Q: The target is a GyrI-like domain-containing protein from Hyphomicrobiales: MTIETIEVVETPYLYVDGEAPMDPALISREMDKAFTRLTAFLNAQKVTPEGSPMVVYHDYDPEKMVFRAAMHVSKTDACKAVGDVKADATPGGPVYTFTHIGPYSTLRDAYVAAESELAREGKILGIPTWEVYANDPARTRESELRTDVYSVVTAT

The starting nanobody is: QVQLQESGGGLVQPGGSLRLSCAASGLLTSMDVVSWYRQAPGKERELVATTYLNNGKTQYADSVKGRFTISRDNAKNTVSLQMNSLKPEDTAVYYCNLNDYTALSPGNYWGQGTQVTVSS

Here is the predicted structure of the unmutated complex.
């Protein structure tokens, strides 16, 4: 089975909102900008993130990509949110999870495989869905990049 | 990565109906937003209908509400636009669009369009 259901705990994160027209170059630039802003904030506030960078999808739009550039933090550090750096939490309870090993450009293949399995049970991925980028693309061959995907369990 | 192909356009009289289909070369996922747009000669392209595959919600332009219905057929991997009570103002090229949220190099994919002509 490609997809699993696991129990997770509600976990705080700090984030910067981002959006871009559906142009890969513009989206890449806005993601870099958002993570750069978040990283600078975490350094200035002496916050050590509790995990890898991630993107959280709460909103979907027919004309633009809307995303949250995020990092999990302690409950105490989440209280440091101010200005354009905001706090939220990834939900607790049952979530779907699956892993993609390979270039980010092939991440869609992992979603297709996971959703083919869910479809046999009449199920779909929920909101939010978040992608955790487990290793540094600057130091990892594209074929070895790991992306862990999590999504709220929803009823049919 | 994803190729889209529209079909079902044609010539129809006012008050008639047409059903457009958008076939995707790859499987659609919950991370996809699929929309129909239209463009009449000399006009800007306008959003007509949207379906959000993660929850099945739909949205419609005010000009088509109650007349048009967007739907997904999972078995055929298609999204359709049922167009009823057609008016001359609906004459346009209709385009299928897919926004793919599932990659760091996300995709915006367009079909080539299908002509709809409403004329007596």
């Amino acid at each position: 089975m490609t997809i699993e259901t696991i129990e997770v705990v509600e976990t705080p994160y700090l984030y910067v909102d981002g959006e871009a027209p559906m142009d890969p170059a513009l989206i890449s630039r806005e993601m870099d900008k958002a993570f750069t802003r978040l990283t600078a904030f975490l350094n200035a506030q002496k916050v050590t993130p509790e995990g890898s960078p991630m993107v959280v999808y709460h909103d979907y739009d027919p004309e633009k990509m809307v995303f949250r550039a995020a990092m999990h933090v302690s409950k105490t550090d989440a209280c440091k949110a101010v200005g354009d750096v905001k706090a939220d939490a990834t939900p607790g309870g049952p979530v779907y999870t699956f892993t993609h090993i390979g270039p980010y450009s092939t991440l869609r293949d992992a979603y297709v495989a996971a959703e083919s399995e869910l479809a046999r049970e009449g199920k779909i991925l929920g909101i939010p869905t978040w992608e955790v980028y487990a290793n540094d693309p600057a130091r990892t061959r594209e074929s070895e990049l790991r992306t862990d995907v999590y999504s709220v369990v929803t009823a049919t | 990565q994803v190729q889209l192909q529209e079909s079902g356009g044609g010539l129809v009289q006012p008050g008639g109906s047409l059903r457009l289909s958008c076939a995707a070369s790859g499987l659609l996922t919950s991370m996809d937003v699929v929309s129909w747009y239209r463009q009449a000669p000399g006009k800007e392209r306008e959003l007509v209908a949207t379906t959000y595959l993660n929850n099945g919600k739909t949205q419609y332009a005010d000009s088509v509400k109650g007349r048009f219905t967007i739907s997904r057929d999972n078995a055929k991997n298609t999204v359709s636009l049922q167009m009823n009570s057609l008016k001359p103002e609906d004459t346009a090229v209709y385009y299928c669009n897919l926004n793919d949220y599932t990659a760091l190099s996300p995709g915006n994919y367009w079909g080539q369009g299908t002509q709809v002509t409403v004329s007596s």

Where do they meet?

A: The site includes a target helix bearing Arg108, Tyr111 and Glu115, strands bearing Val55, Tyr57, Met65 and Phe67, and a loop bearing Tyr60 and Pro62. The nanobody's CDR1 and CDR3 reach across these, while CDR2 and framework residues gather around that loop. Numbering is sequential along each chain, not by an antibody scheme. Nothing here is measured; structures and outcomes alike are predictions.

Q: What does the first step, Leu104Lys + Ser105Asp in CDR3, do?

A: Leu104 rests against target Tyr104 and Tyr133, while the nanobody's Ser105 has no lasting partner. The pair is predicted to bind better and becomes the working design. Lys104 keeps both tyrosines and adds target Met31, and Asp105 meets target Ser105. The wider contact may help, though neither substitution can be credited alone.

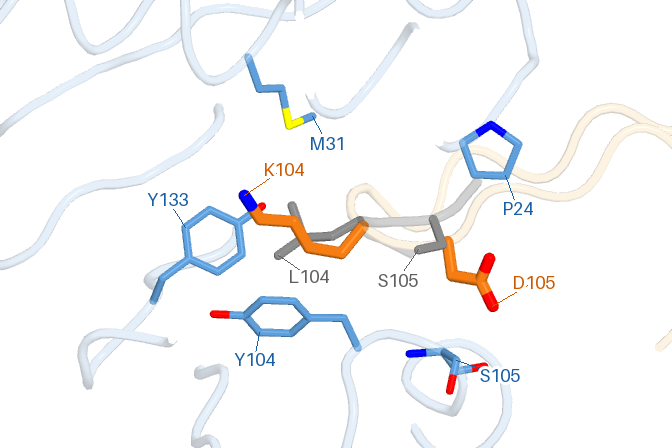
Leu104Lys + Ser105Asp, with old side chains gray, new ones orange, and target Met31, Tyr104, Ser105 and Tyr133 blue. The close-ups each come from a single predicted structure, whose polar contacts are dashed; the description keeps to bonds found in a majority of the models.

Q: And Met31Leu in CDR1?

A: The nanobody's Met31 lies among target Tyr57, Tyr60, Tyr111 and Thr129. Leucine is expected to reduce affinity, so methionine stays. Leu31 touches the tyrosines but misses Thr129. A shorter, branched chain probably fits this aromatic pocket less well.

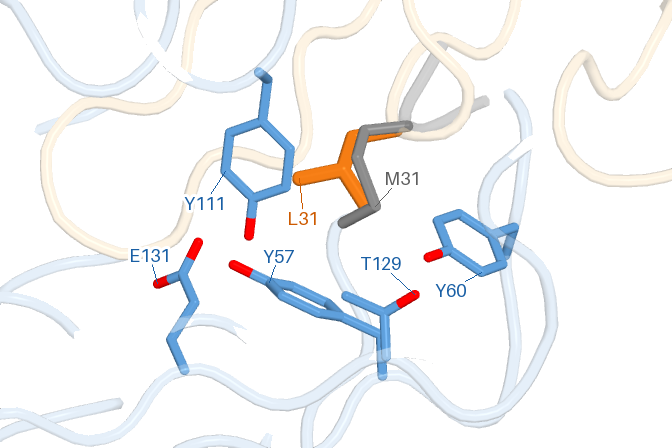
Met31Leu amid target Tyr57, Tyr60, Tyr111 and Thr129.

Q: How does Tyr101Leu in CDR3 fare?

A: Tyr101 contacts target Tyr57, Tyr60, Lys64 and Met65, and hydrogen-bonds to the backbone of Asp61, Lys64 and Val66. The variant is predicted to bind far worse and is dropped. Leucine touches target Met22, Tyr60 and Met65, and its backbone bonds to Tyr57. Its side chain cannot hydrogen-bond to the target backbone, which is the likely cost.

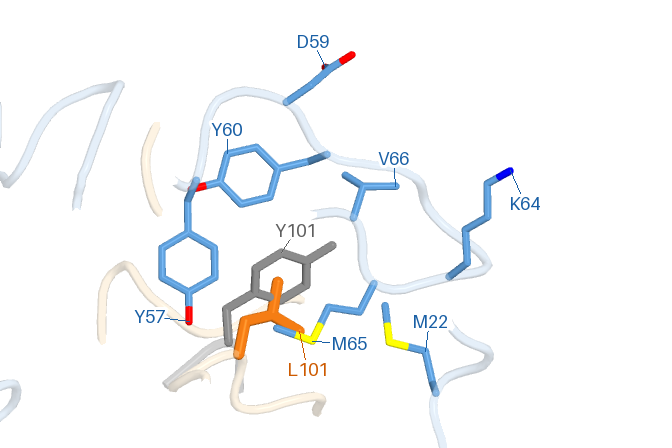
Tyr101Leu with target Tyr57, Tyr60, Lys64, Met65 and Val66.

Q: What about Leu98Ser, at the base of CDR3?

A: Leu98 only grazes target Arg108. By the model, the serine variant is far less likely to bind, and it is discarded. It cannot be placed reliably on the target, so contacts offer no explanation. Leucine may support the nanobody's own loop structure.

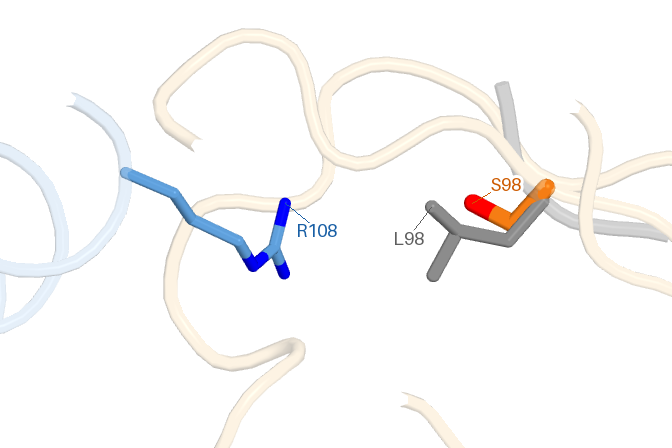
Leu98Ser, overlaid on the earlier design's pose, near target Arg108.

Q: What happens with Asp32Trp in CDR1?

A: Asp32 forms a salt bridge with target Arg108. Tryptophan is expected to reduce affinity and is not kept. It hardly reaches the arginine, and the nanobody's Val2 and Leu27 lose their hold on that residue too. The bulky ring may unsettle its neighbours.

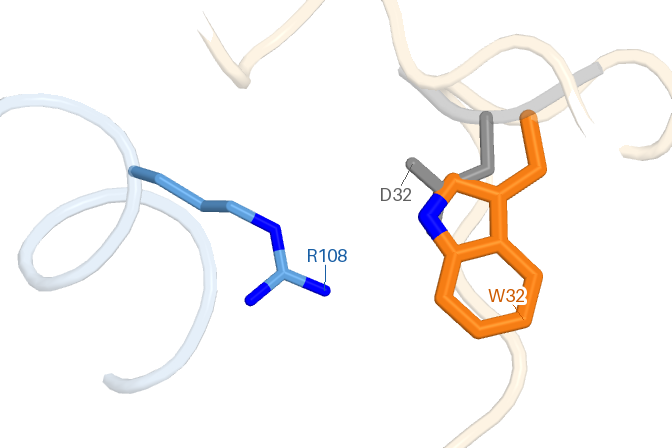
Asp32Trp beside target Arg108.

Q: And Met31Phe + Asn54Lys + Thr102Asn + Asp105Asn, across all three CDRs?

A: The nanobody's Met31 occupies its tyrosine pocket. Asn54 touches target Tyr60 and Ile127, Thr102 touches target Leu107 and Tyr111, and Asp105 meets target Ser105. This set is predicted to bind worse and is left behind. Lys54, Asn102 and Asn105 all gain hydrogen bonds, but Phe31 loses target Tyr60 and Thr129, and position 102 loses its packing. The new bonds apparently do not make up for that.

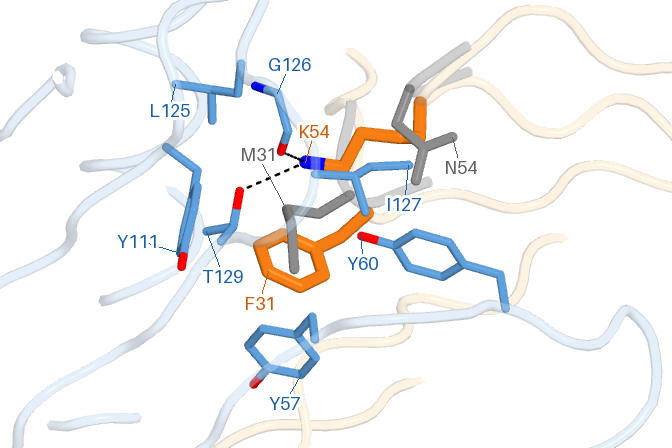
Met31Phe + Asn54Lys with target Tyr57, Tyr60, Tyr111, Ile127 and Thr129.

Q: What does Ala103Val do in CDR3?

A: Ala103 touches target Met31 and Tyr57, and its backbone bonds to that tyrosine. Valine is expected to enhance affinity and joins the working design. It keeps those contacts and adds target Val55, Met65 and Phe67, probably filling a hydrophobic hollow that alanine leaves partly empty.

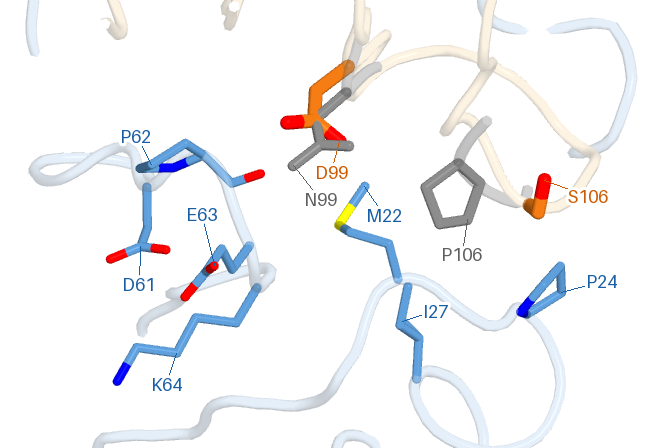
Ala103Val is not drawn in this view, which shows Asn99Asp + Pro106Ser on the earlier design's pose near target Met22, Ile27 and Pro62.

Q: Those two substitutions belong to Tyr52Asp + Leu53Ile + Asn99Asp + Pro106Ser, the step just before Ala103Val. How does it compare with the working design that still has alanine?

A: In CDR2, Tyr52 lies against target Tyr60 and Pro62, and Leu53 skims Ile124. In CDR3, Asn99 meets target Met22 and the Pro62 backbone, and Pro106 touches Ile27 and Met65. The combination is far less likely to bind, by the model, and no dependable complex emerges. Trading two packing rings for small polar groups is one possible cause. Of these two steps, only Ala103Val carries forward.

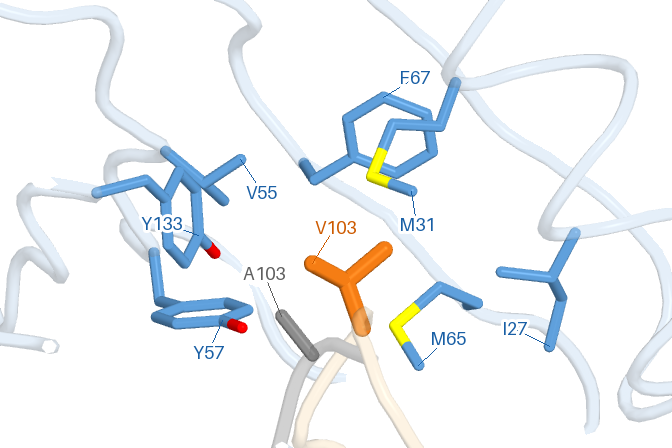
Ala103Val among target Met31, Val55, Tyr57, Met65 and Phe67.

Q: What comes of Asn99Leu + Asp100Ile + Tyr101Asn + Thr102Ile?

A: Asn99 contacts target Met22 and Pro62, Asp100 pairs with target Arg108, Tyr101 bonds to the target backbone, and Thr102 touches target Tyr111. The rewritten stretch is predicted to bind better and is adopted. Leu99 lies against target Met22, Pro62 and Glu63, Ile100 against Arg108, and Ile102 against Leu107, Arg108 and Tyr111. Asn101 retains the bond to target Val66 that leucine loses. Broader nonpolar packing around a preserved polar anchor may explain the result, though no substitution is isolated.

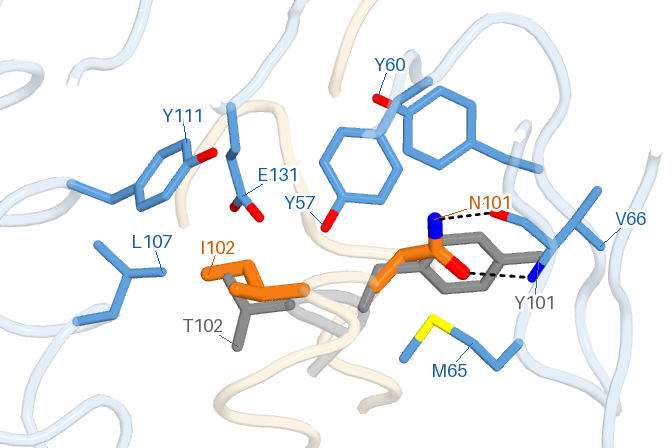
Tyr101Asn + Thr102Ile with target Tyr60, Met65, Val66, Leu107 and Tyr111.

Q: And Val103Phe?

A: Val103 nestles against target Met31, Val55, Met65 and Phe67. Phenylalanine is expected to reduce affinity, so valine remains. The ring adds packing with target Ile27 and Tyr57, but Asn101 loses its bond to target Val66. It probably overfills the hollow and shifts the loop.

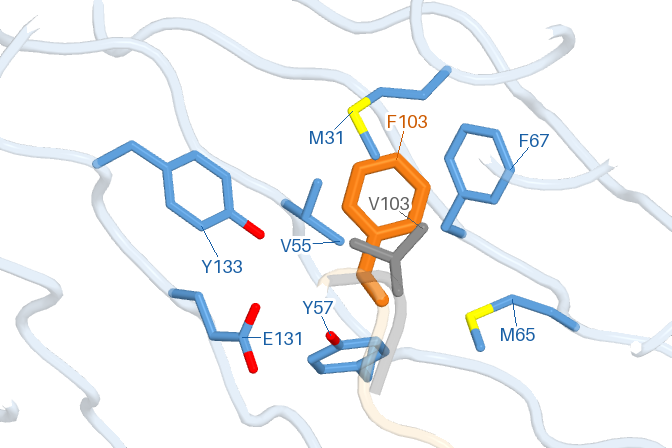
Val103Phe among target Met31, Val55, Tyr57, Met65 and Phe67.

Q: How about Tyr52Phe + Asp105Ser?

A: Tyr52 covers target Tyr60 and Pro62, while Asp105 touches target Ser105 and bonds to the backbone of Leu107 and Arg108. Predicted binding is about the same, and the working design stands. Phe52 keeps both partners, and the new serine still bonds to the target backbone. A ring and a small polar group seem sufficient here.

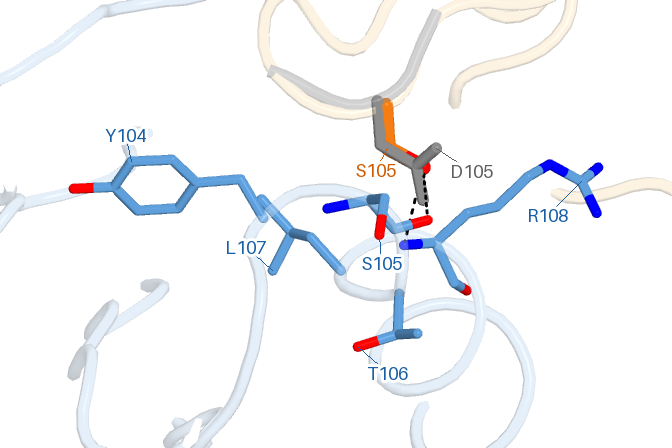
Asp105Ser beside target Ser105, Leu107 and Arg108.

Q: What does Ser30Leu + Met31Lys + Val33Tyr + Ile102Met do?

A: Ser30 hydrogen-bonds to target Glu115 and Leu125, and its neighbour Met31 fills the tyrosine pocket. Val33 touches target Tyr60 and Pro62, and Ile102 lies along the Arg108 helix. The variant is predicted to bind far worse and is rejected. Tyr33 and Met102 keep the old partners, but Leu30 loses serine's side-chain bonds, and Lys31 loses target Tyr60 and Thr129. Those losses, and burying a charge, plausibly contribute.

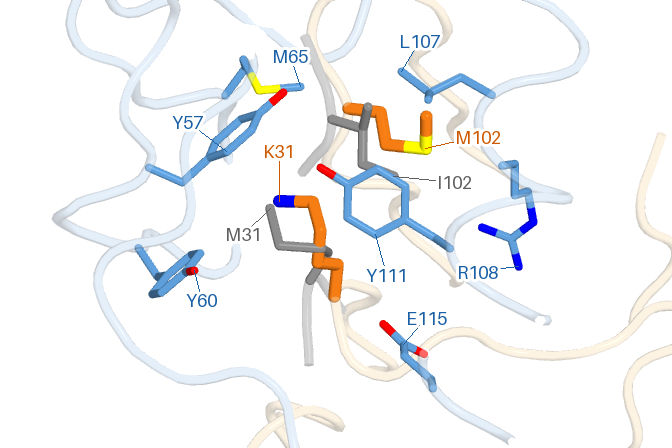
Ile102Met + Met31Lys with target Tyr57, Tyr60, Leu107, Arg108 and Tyr111.

Q: And Asp32Ser?

A: Asp32 still pairs with target Arg108. Expected affinity is essentially unchanged, and aspartate stays. Serine finds no stable partner, but the nanobody's Asp105 takes up a salt bridge with that arginine, perhaps compensating. This suggests that tryptophan's problem is more its bulk than the missing charge.

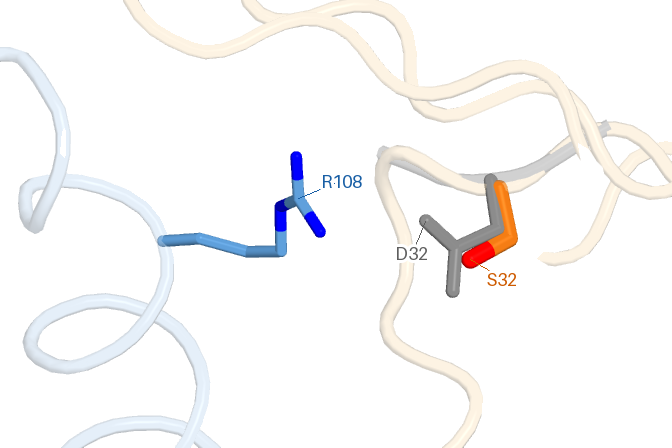
Asp32Ser near target Arg108.

Q: What about Lys104Arg?

A: Lys104 lies against target Met31, Tyr104 and Tyr133. By the model, the variant is about as likely to bind, so lysine is retained. Arginine meets the same residues, and either long, positively charged chain seems to suit.

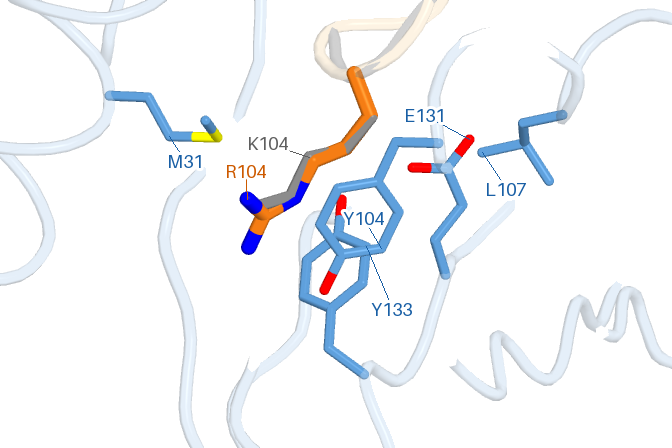
Lys104Arg with target Met31, Tyr104 and Tyr133.

Q: How does Met31Trp + Asp105Asn fare?

A: The nanobody's Met31 contacts the three pocket tyrosines and target Thr129, and Asp105 bonds to the backbone of target Leu107 and Arg108. The pair is expected to reduce affinity sharply and is set aside. Both new residues keep those partners, but the nanobody's Val33 and Tyr52 come off target Pro62. Tryptophan may wedge the surfaces apart, although its effect is not isolated.

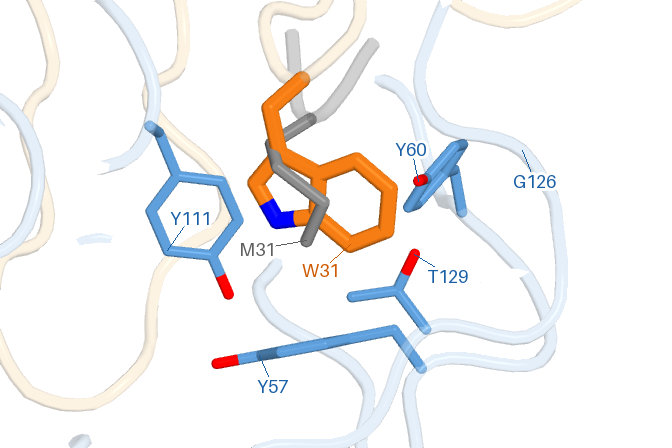
Met31Trp amid target Tyr57, Tyr60, Tyr111 and Thr129.

Q: And Thr29Asn + Ser30Gly + Met31Arg + Leu99Arg?

A: Thr29 touches target Val112 and Glu115, Ser30 bonds to target Glu115 and Leu125, the adjacent Met31 sits in its pocket, and Leu99 covers target Met22, Pro62 and Glu63. This design is predicted to bind far worse and goes no further. Asn29 and Arg99 keep the old partners, but Gly30 gives up the hydrogen bonds. Arg31 bonds to target Tyr60 yet misses Thr129. A loosened CDR1 and a charge in the pocket are plausible causes.

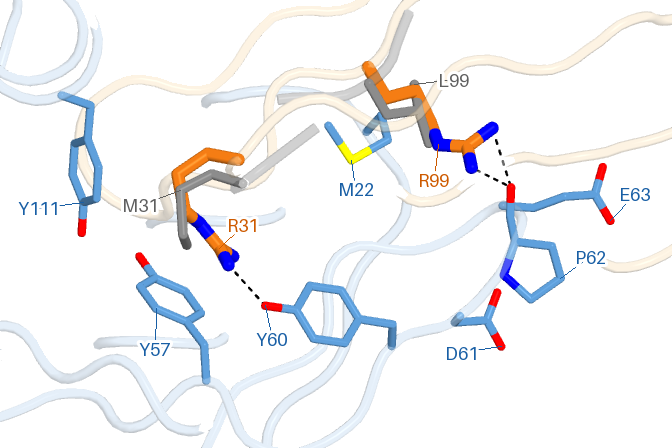
Leu99Arg + Met31Arg with target Met22, Tyr57, Tyr60, Pro62 and Tyr111.

Q: What happens with Ser35Arg + Thr50Val?

A: Ser35 in CDR1 brushes target Pro62, and Thr50 in CDR2 rests on it. The model makes this variant less likely to bind, and it is not kept. Arg35 bonds to the proline's backbone and Val50 maintains contact, but the nanobody's Met31 and Val33 lose target Tyr60. The long arginine may push that target loop out of place.

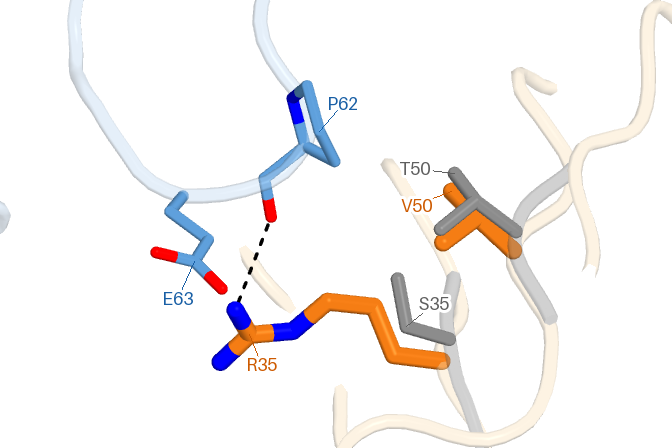
Ser35Arg + Thr50Val beside target Pro62 and Glu63.

Q: Which design comes out best overall?

A: The one carrying Asn99Leu + Asp100Ile + Tyr101Asn + Thr102Ile + Ala103Val + Leu104Lys + Ser105Asp. It is predicted to bind far better than the start, with a confidently modelled interface.

Its sequence is: QVQLQESGGGLVQPGGSLRLSCAASGLLTSMDVVSWYRQAPGKERELVATTYLNNGKTQYADSVKGRFTISRDNAKNTVSLQMNSLKPEDTAVYYCNLLINIVKDPGNYWGQGTQVTVSS

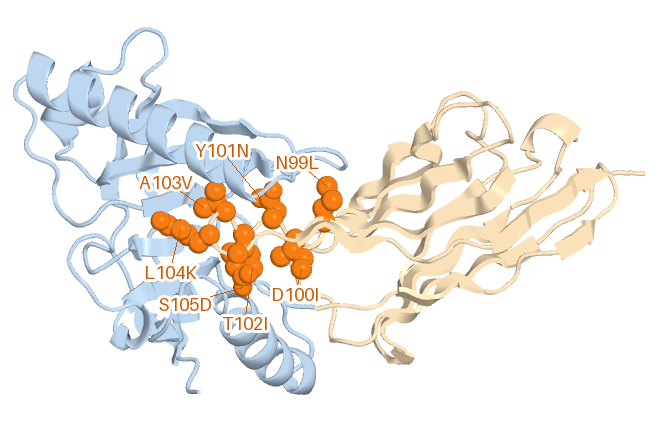
The final complex, with the target pale blue, the nanobody pale orange, and side chains that differ from the start as orange spheres.

Q: So what does this target want from a binder?

A: The predictions favor a largely nonpolar CDR3 with polar anchors. Valine at nanobody position 103 suits the hollow by target Val55 and Phe67 better than alanine or phenylalanine. Aliphatic residues at 99, 100 and 102 are favored as a group, alongside a residue at 101 that can hydrogen-bond to the backbone of target Val66. Position 104 accepts lysine or arginine, and 105 aspartate or serine.

Elsewhere in the nanobody, they favor keeping flexible, uncharged Met31 and nonpolar Leu98. Less directly, they support a hydrogen-bonding Ser30 and an aromatic ring at 52. They disfavor leucine at 101, bulky rings at 32 or 103, and every tested design that replaces the nanobody's Met31.